The target is the flagellar secretion chaperone FliS.

Target sequence: MSPNKQHQAYQDNAVNTASGAELTLMLYNGCMKFVKQAIKDVEANHFEEKNTNIQKAQNIIQELIITLDPKIEISNQFLPLYDYMLFRLKEANINNNVEYLQEVLELITDFRDTWKQVILEIRKKQYAQGAHV

Starting minibinder sequence: SVISLKIKAAVVRDGYKAGLISEEEGKKLIKTQASELYDFMEKSGIPVDKLFSDNSDEVLNDVLDKFENQ

Co-folded model of the target and the binder:
């Protein structure tokens, strides 16, 4: 039987240094979840739930806009793409259009999958460097 | 699509500008995640490392315009 040692693993500094990349990934995942549910809601004729889930997806995209770093020139690329997704979600909500929801889901998935690859490169480098120390 | 390539390039560049990845790691990710853009830039004689320069927003827009009109 191995005794477990409990460590105080939680520190205020760890929370303050949480990666902005991980927050962004969480937002993409949440947005995908609500868009996927909205597709199911339309197919099931659950239009109140569809409206709620589309609004939740839109709120997440607005949070992504708020988290854009104004020091990065790429912000001029992100904002029109996020605005396009907001517009398409609005059109999908009005028209109960699953194809528009699928379009938004594909765009969000491109963001999430690529960002996940960025995070994997960070983790790979950090663990390799930490193993030497 | 052009929109998909723009998303992928924008995310990789954001990772670089945030200091999360190096330029070399960024070029590798462009090659694997946005391969049509990578191949077009090489065919066109446009260095991929320009996507990580100070004027990269103008470079990306120009390259995507050329890619769309080929």
């Amino acid at each position: 039987m191995s005794p477990n040692k409990q460590h105080q693993a939680y520190q205020d500094n760890a929370v303050n240094t949480a990666s902005g990349a991980e927050l962004t990934l969480m937002l993409y995942n949440g947005c995908m979840k609500f868009v996927k549910q909205a597709i199911k809601d339309v197919e099931a004729n659950h239009f109140e739930e569809k409206n709620t889930n589309i609004q939740k997806a839109q709120n997440i995209i607005q949070e992504l806009i708020i988290t854009l770093d104004p020091k990065i020139e790429i912000s001029n690329q992100f904002l029109p793409l996020y605005d396009y997704m907001l517009f398409r979600l609005k059109e999908a909500n009005i028209n109960n259009n699953v194809e528009y929801l699928q379009e938004v889901l594909e765009l969000i998935t491109d963001f999430r999958d690529t960002w996940k690859q960025v995070i994997l490169e960070i983790r790979k480098k950090q663990y390799a460097q930490g193993a030497h120390v | 699509s052009v929109i998909s390539l723009k998303i992928k390039a924008a995310v990789v560049r954001d990772g670089y500008k945030a200091g999360l990845i190096s330029e070399e790691e960024g070029k590798k990710l462009i090659k694997t995640q946005a391969s049509e853009l990578y191949d077009f830039m090489e065919k066109s004689g446009i260095p991929v490392d320009k996507l990580f320069s100070d004027n990269s927003d103008e470079v990306l827009n120009d390259v995507l315009d050329k890619f769309e009109n080929q």

Every structure and binding effect described here is computed, not measured.

## Trial 1: Lys17 and Asn55

The starting binder, the first reference, receives methionine in place of Lys17 in helix 1 and tyrosine in place of Asn55 in a loop. It has no reliable placement on FliS, so neither original residue has assignable contacts. For this pair, the model expects binding to fall. The mutant's placement is also uncertain, and both mutations are dropped.

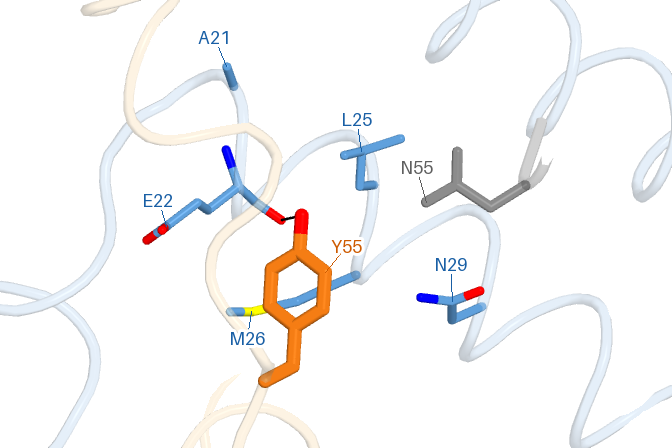
Tyrosine (orange) in place of binder Asn55 (gray), with target Ala21, Glu22, Leu25, Met26 and Asn29 (blue) and the old binder overlaid on the new pose. Each close-up shows one of several predicted models, with close polar atoms joined by dashes; the text follows the consensus of the predictions, so the two can differ.

## Trial 2: Val11

Helix 1 takes alanine in place of Val11, whose partners are unknown. With this mutation applied, binding is predicted to go down. No dependable pose emerges to explain the loss, and valine stays.

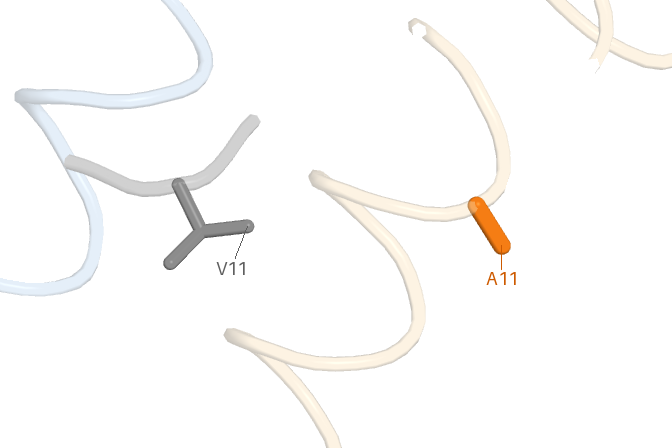
Alanine in place of binder Val11, with the old binder overlaid on the new pose and no target residue near enough to draw.

## Trial 3: Gly15

Leucine in place of Gly15 adds a nonpolar side chain to helix 1 of the unplaced binder. Predicted binding after the mutation is weaker. The complex remains unresolved, and glycine is retained.

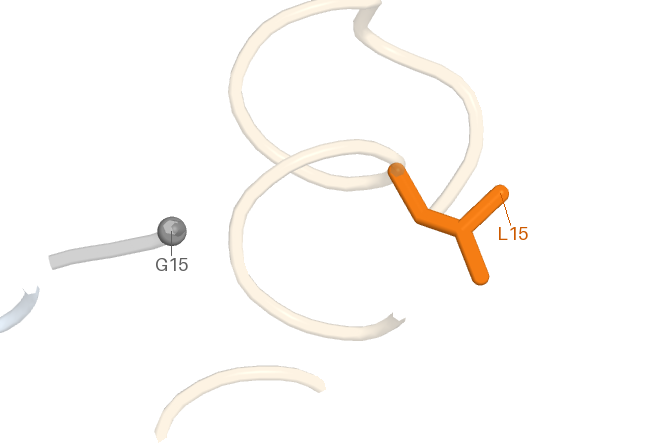
Leucine in place of binder Gly15, with the old binder overlaid on the new pose and no target residue within drawing range.

## Trial 4: Ile7 and Arg13

Helix 1 receives phenylalanine in place of Ile7 and lysine in place of Arg13, neither with established contacts. For binding to the target, the pair is predicted to be harmful. There is no trustworthy pose to interpret, and neither mutation is kept.

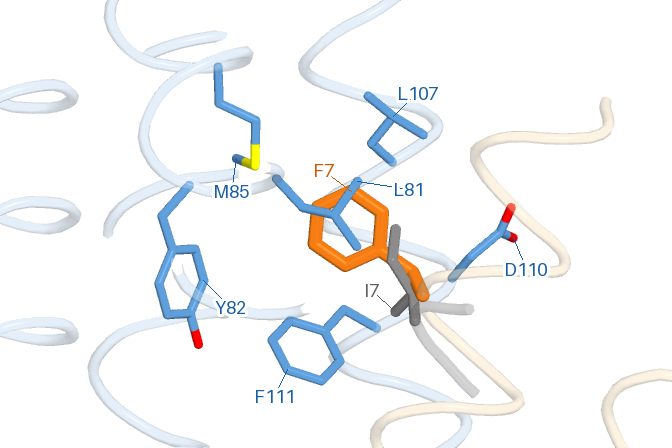
Phenylalanine in place of binder Ile7, with target Leu81, Tyr82, Met85, Leu107, Asp110 and Phe111.

## Trial 5: Ala10 and Arg13

The mutations are glutamate in place of Ala10 and isoleucine in place of Arg13, again at binder positions without known partners. This form is expected to grip the target less tightly. Its docking is too uncertain to suggest why, and the starting design remains the reference.

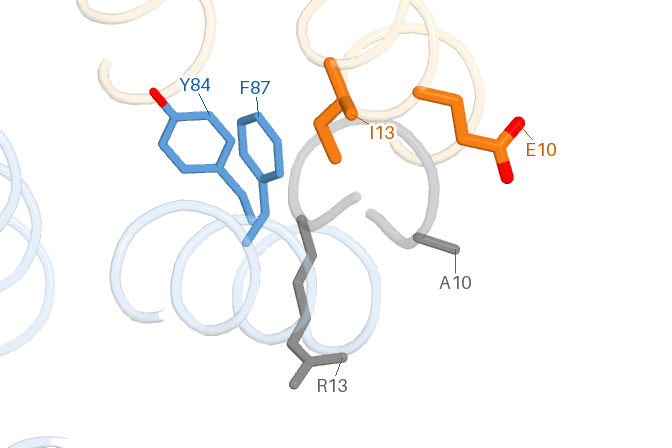
Glutamate and isoleucine in place of binder Ala10 and Arg13, with target Tyr84 and Phe87 and the old binder overlaid on the new pose.

## Trial 6: Asp14

Helix 1 takes leucine in place of Asp14, whose contacts are undefined. For this mutation, the model expects binding to rise sharply. The binder now adopts a credible pose, with Leu14 against target Ile74, Phe78 and Trp115. Burying a carboxylate among such nonpolar groups is costly, so leucine probably lets the helix settle where aspartate would not. This design becomes the reference.

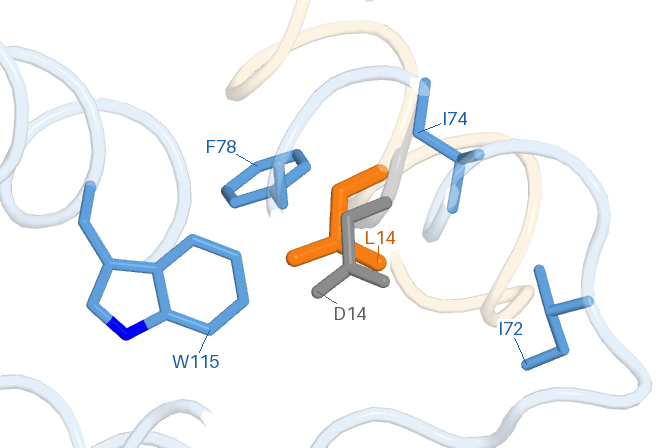
Leucine in place of binder Asp14, with target Ile72, Ile74, Phe78 and Trp115.

## Trial 7: Ala10

Isoleucine in place of Ala10 enlarges a binder residue that rests on target Phe78. With this change, predicted binding goes up greatly. Ile10 reaches target Ile74 and Gln77 as well as Phe78, likely filling out the nonpolar patch one turn from binder Leu14. Target Gln77 switches its hydrogen bond from binder Asp57 to Lys6, and binder Ile7 loses contact with target Leu81. Ile10 joins the reference.

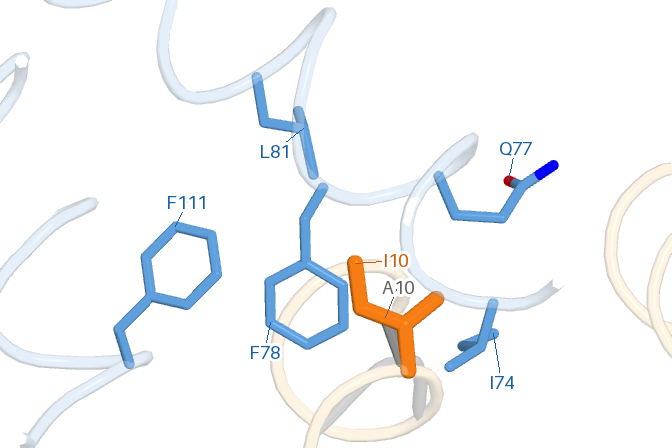
Isoleucine in place of binder Ala10, with target Ile74, Gln77, Phe78, Leu81 and Phe111.

## Trial 8: Val12

The binder receives isoleucine in place of Val12, which grazes target Thr114 and Val118. Modelled binding afterward is about the same. Ile12 lies against target Thr114, apparently too small a change to matter, and valine stays.

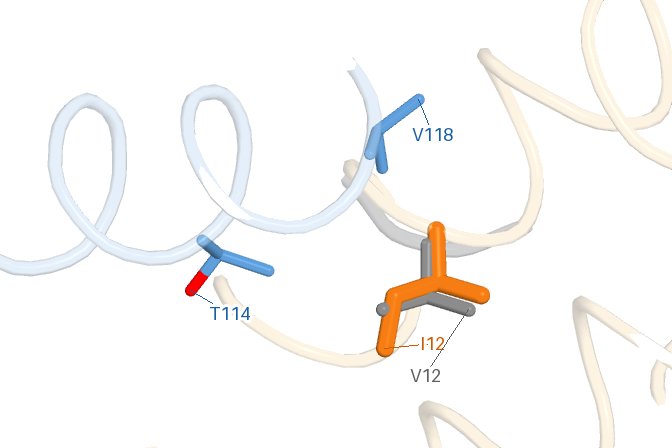
Isoleucine in place of binder Val12, with target Thr114 and Val118.

## Trial 9: Ile3

Threonine in place of Ile3 alters a binder contact with target Leu81 and Leu107. For predicted binding, the mutation is essentially inconsequential. The smaller, more polar Thr3 only brushes both leucines, suggesting that packing at this end of helix 1 contributes little. The reference is unchanged.

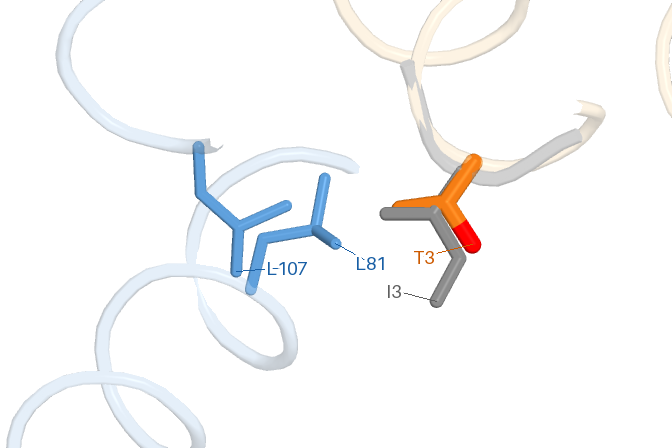
Threonine in place of binder Ile3, with target Leu81 and Leu107.

## Trial 10: Lys8

Helix 1 takes isoleucine in place of Lys8, which lightly contacts target Asp110 and Thr114. The Ile8 form is predicted to hold the target far less tightly and is discarded. Although isoleucine packs against target Thr114, it may forfeit a loose electrostatic attraction to Asp110.

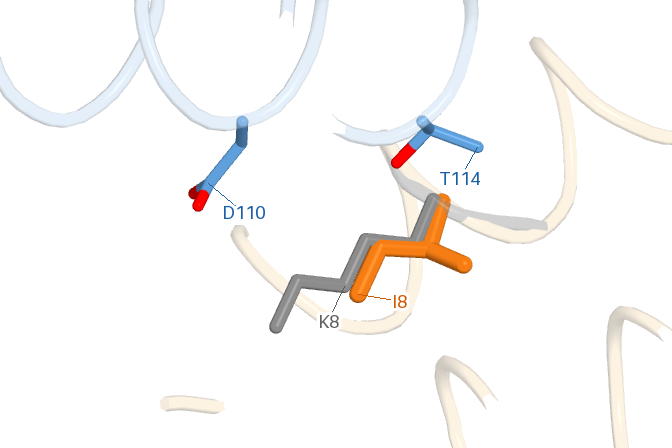
Isoleucine in place of binder Lys8, with target Asp110 and Thr114.

## Trial 11: Val12 and Asp57

The binder receives tryptophan in place of Val12 and glutamine in place of Asp57. Val12 skims target Thr114 and Val118, while Asp57, in helix 5, touches target Gln77 near the similarly charged Glu73. For this pair, the model expects binding to fall steeply.

Trp12 meets target Thr114, and Gln57 meets target Glu73 and Gln77. Binder Leu20 gains target Val118, but binder Leu29 leaves target Gln117 and Val118, and binder Lys6 loses its hydrogen bond to target Gln77. The bulky tryptophan may disturb neighboring packing, though its effect is not isolated. Both mutations are dropped.

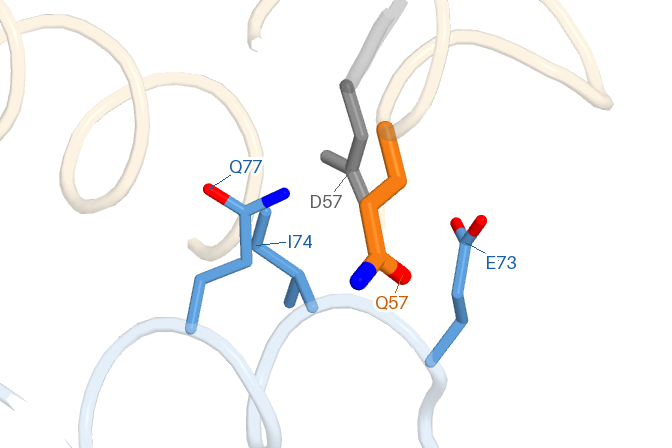
Glutamine in place of binder Asp57, with target Glu73, Ile74 and Gln77.

## Trial 12: Ile10 and Leu20

This trial puts arginine in place of Ile10 and tyrosine in place of Leu20. Binder Ile10 covers target Ile74, Gln77 and Phe78. Leu20, in a binder loop, touches target Trp115 and Ile122, and its backbone hydrogen-bonds to target Lys125. With both mutations applied, predicted binding goes down substantially.

Arg10 hydrogen-bonds to the backbone of target Gln77 but loses Ile74. Tyr20 adds target Thr17, Ala21 and Val118, hydrogen-bonding to the Thr17 backbone. Binder Lys6 again loses its bond to target Gln77. A charge beside the nonpolar patch plausibly outweighs the added contacts, although tyrosine could also be responsible. The reference stands.

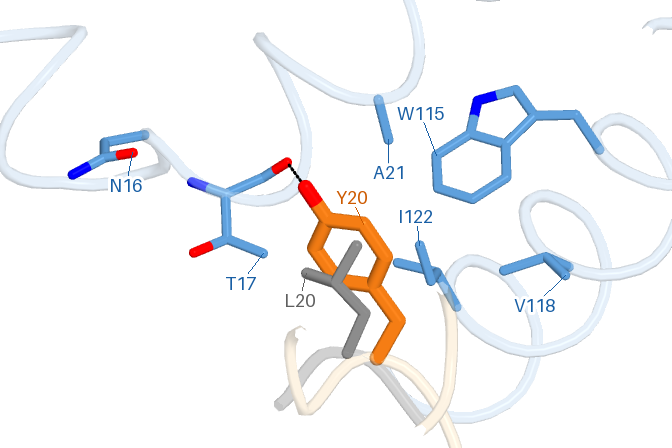
Tyrosine in place of binder Leu20, with target Asn16, Thr17, Ala21, Trp115, Val118 and Ile122.

## Trial 13: Lys8

Glutamine in place of Lys8 neutralizes the binder residue beside target Asp110 and Thr114. Computed binding after this mutation is weaker. Gln8 keeps the same marginal contacts, and binder Leu20 gains target Thr17. Since both uncharged replacements fare worse, the positive charge likely matters, and lysine stays.

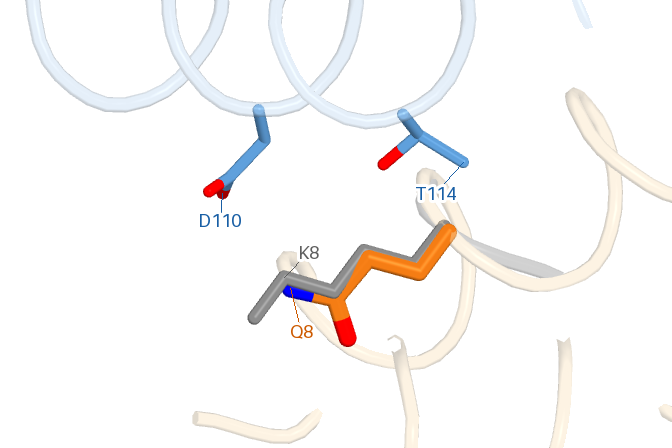
Glutamine in place of binder Lys8, with target Asp110 and Thr114.

## Trial 14: Arg13 and Asp57

The binder takes isoleucine in place of Arg13, which lies on target Ile74, and threonine in place of Asp57, which sits against target Gln77 and near Glu73. For binding to the target, the pair is predicted to be beneficial.

Ile13 retains target Ile74, while Thr57 retains target Gln77 and hydrogen-bonds to Glu73. Binder Leu14 and Lys17 gain target Ile72, and binder Leu20 gains target Thr17. Exchanging charge repulsion for a hydrogen bond may help, as may the broader packing, but neither mutation can be credited alone. Both enter the reference.

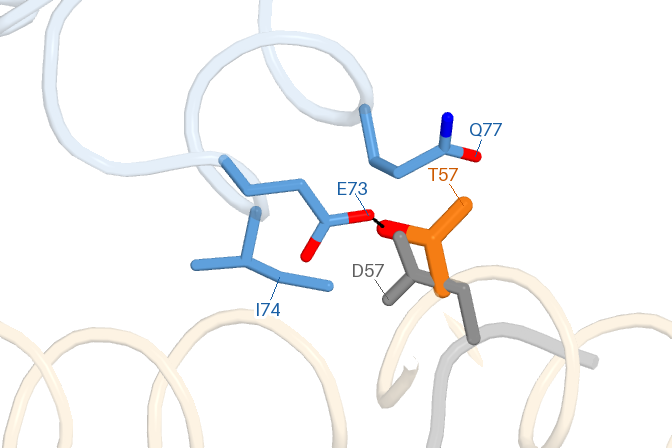
Threonine in place of binder Asp57, with target Glu73, Ile74 and Gln77.

## Trial 15: Glu25

Helix 2 receives isoleucine in place of Glu25, which forms a salt bridge with target Lys125 but lies near the acidic target Glu121. The Ile25 form is expected to grip the target about as tightly. It contacts Glu121, while binder Leu20 loses its backbone bond to Lys125. Lost attraction and relieved repulsion may cancel. Glutamate is retained.

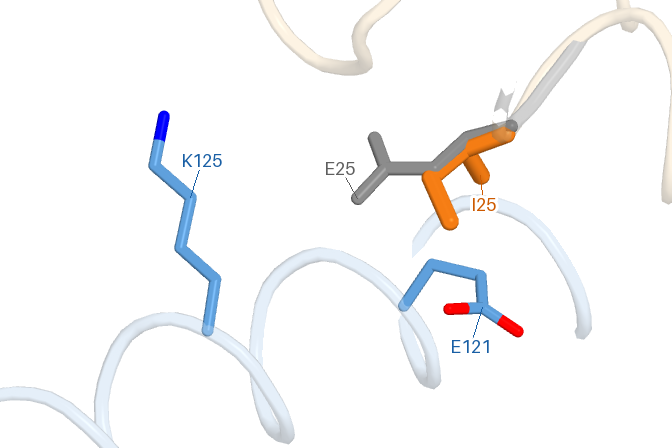
Isoleucine in place of binder Glu25, with target Glu121 and Lys125.

## Trial 16: Lys6 and Ile21

The binder takes tyrosine in place of Lys6, which touches and hydrogen-bonds to target Gln77, and valine in place of Ile21, a loop residue in faint contact with target Val118, Glu121 and Lys125. For this pair, the model expects binding to hold roughly steady. Tyr6 preserves the hydrogen bond and reaches target Leu81, while Val21 rests on target Glu121. These appear to be comparable interactions, and neither mutation is adopted.

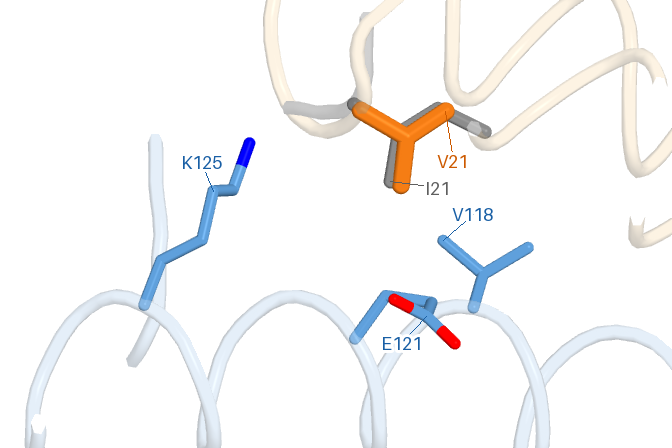
Valine in place of binder Ile21, with target Val118, Glu121 and Lys125.

## The resulting design

The best design overall comes from trial 14. It carries isoleucine in place of both Ala10 and Arg13, leucine in place of Asp14 and threonine in place of Asp57. Its interface is confidently modelled, and its predicted binding is far stronger than at the start.

Final sequence: SVISLKIKAIVVILGYKAGLISEEEGKKLIKTQASELYDFMEKSGIPVDKLFSDNSTEVLNDVLDKFENQ

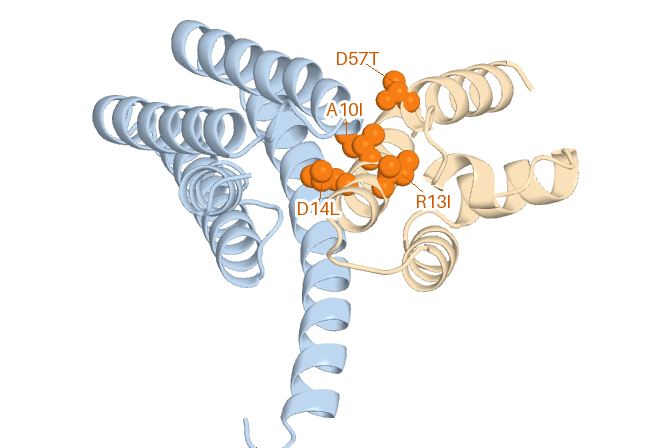
The final complex, with FliS pale blue, the binder pale orange and side chains that differ from the start as orange spheres.

The predictions favor a nonpolar face on binder helix 1. Leucine at 14 and isoleucine at 10, both against target Ile74 and Phe78, give the largest gains. Binder Ile7 and Val11 extend this face toward target Leu107, Phe111 and Trp115, while binder Leu20 and Leu29 cover target Ile122 and Val118, respectively.

Around that core, the predictions favor lysine at binder position 8, near target Asp110, and a neutral hydrogen-bonding threonine at 57, beside target Glu73, tested only together with Ile13. The mutations tried at binder positions 3, 6, 21 and 25 make little difference. The changes to avoid are aspartate at 14, shrinking Val11, leucine at 15 and removing the charge at 8. Arginine at 10 and tryptophan at 12 are also suspect, though only on the evidence of paired mutations.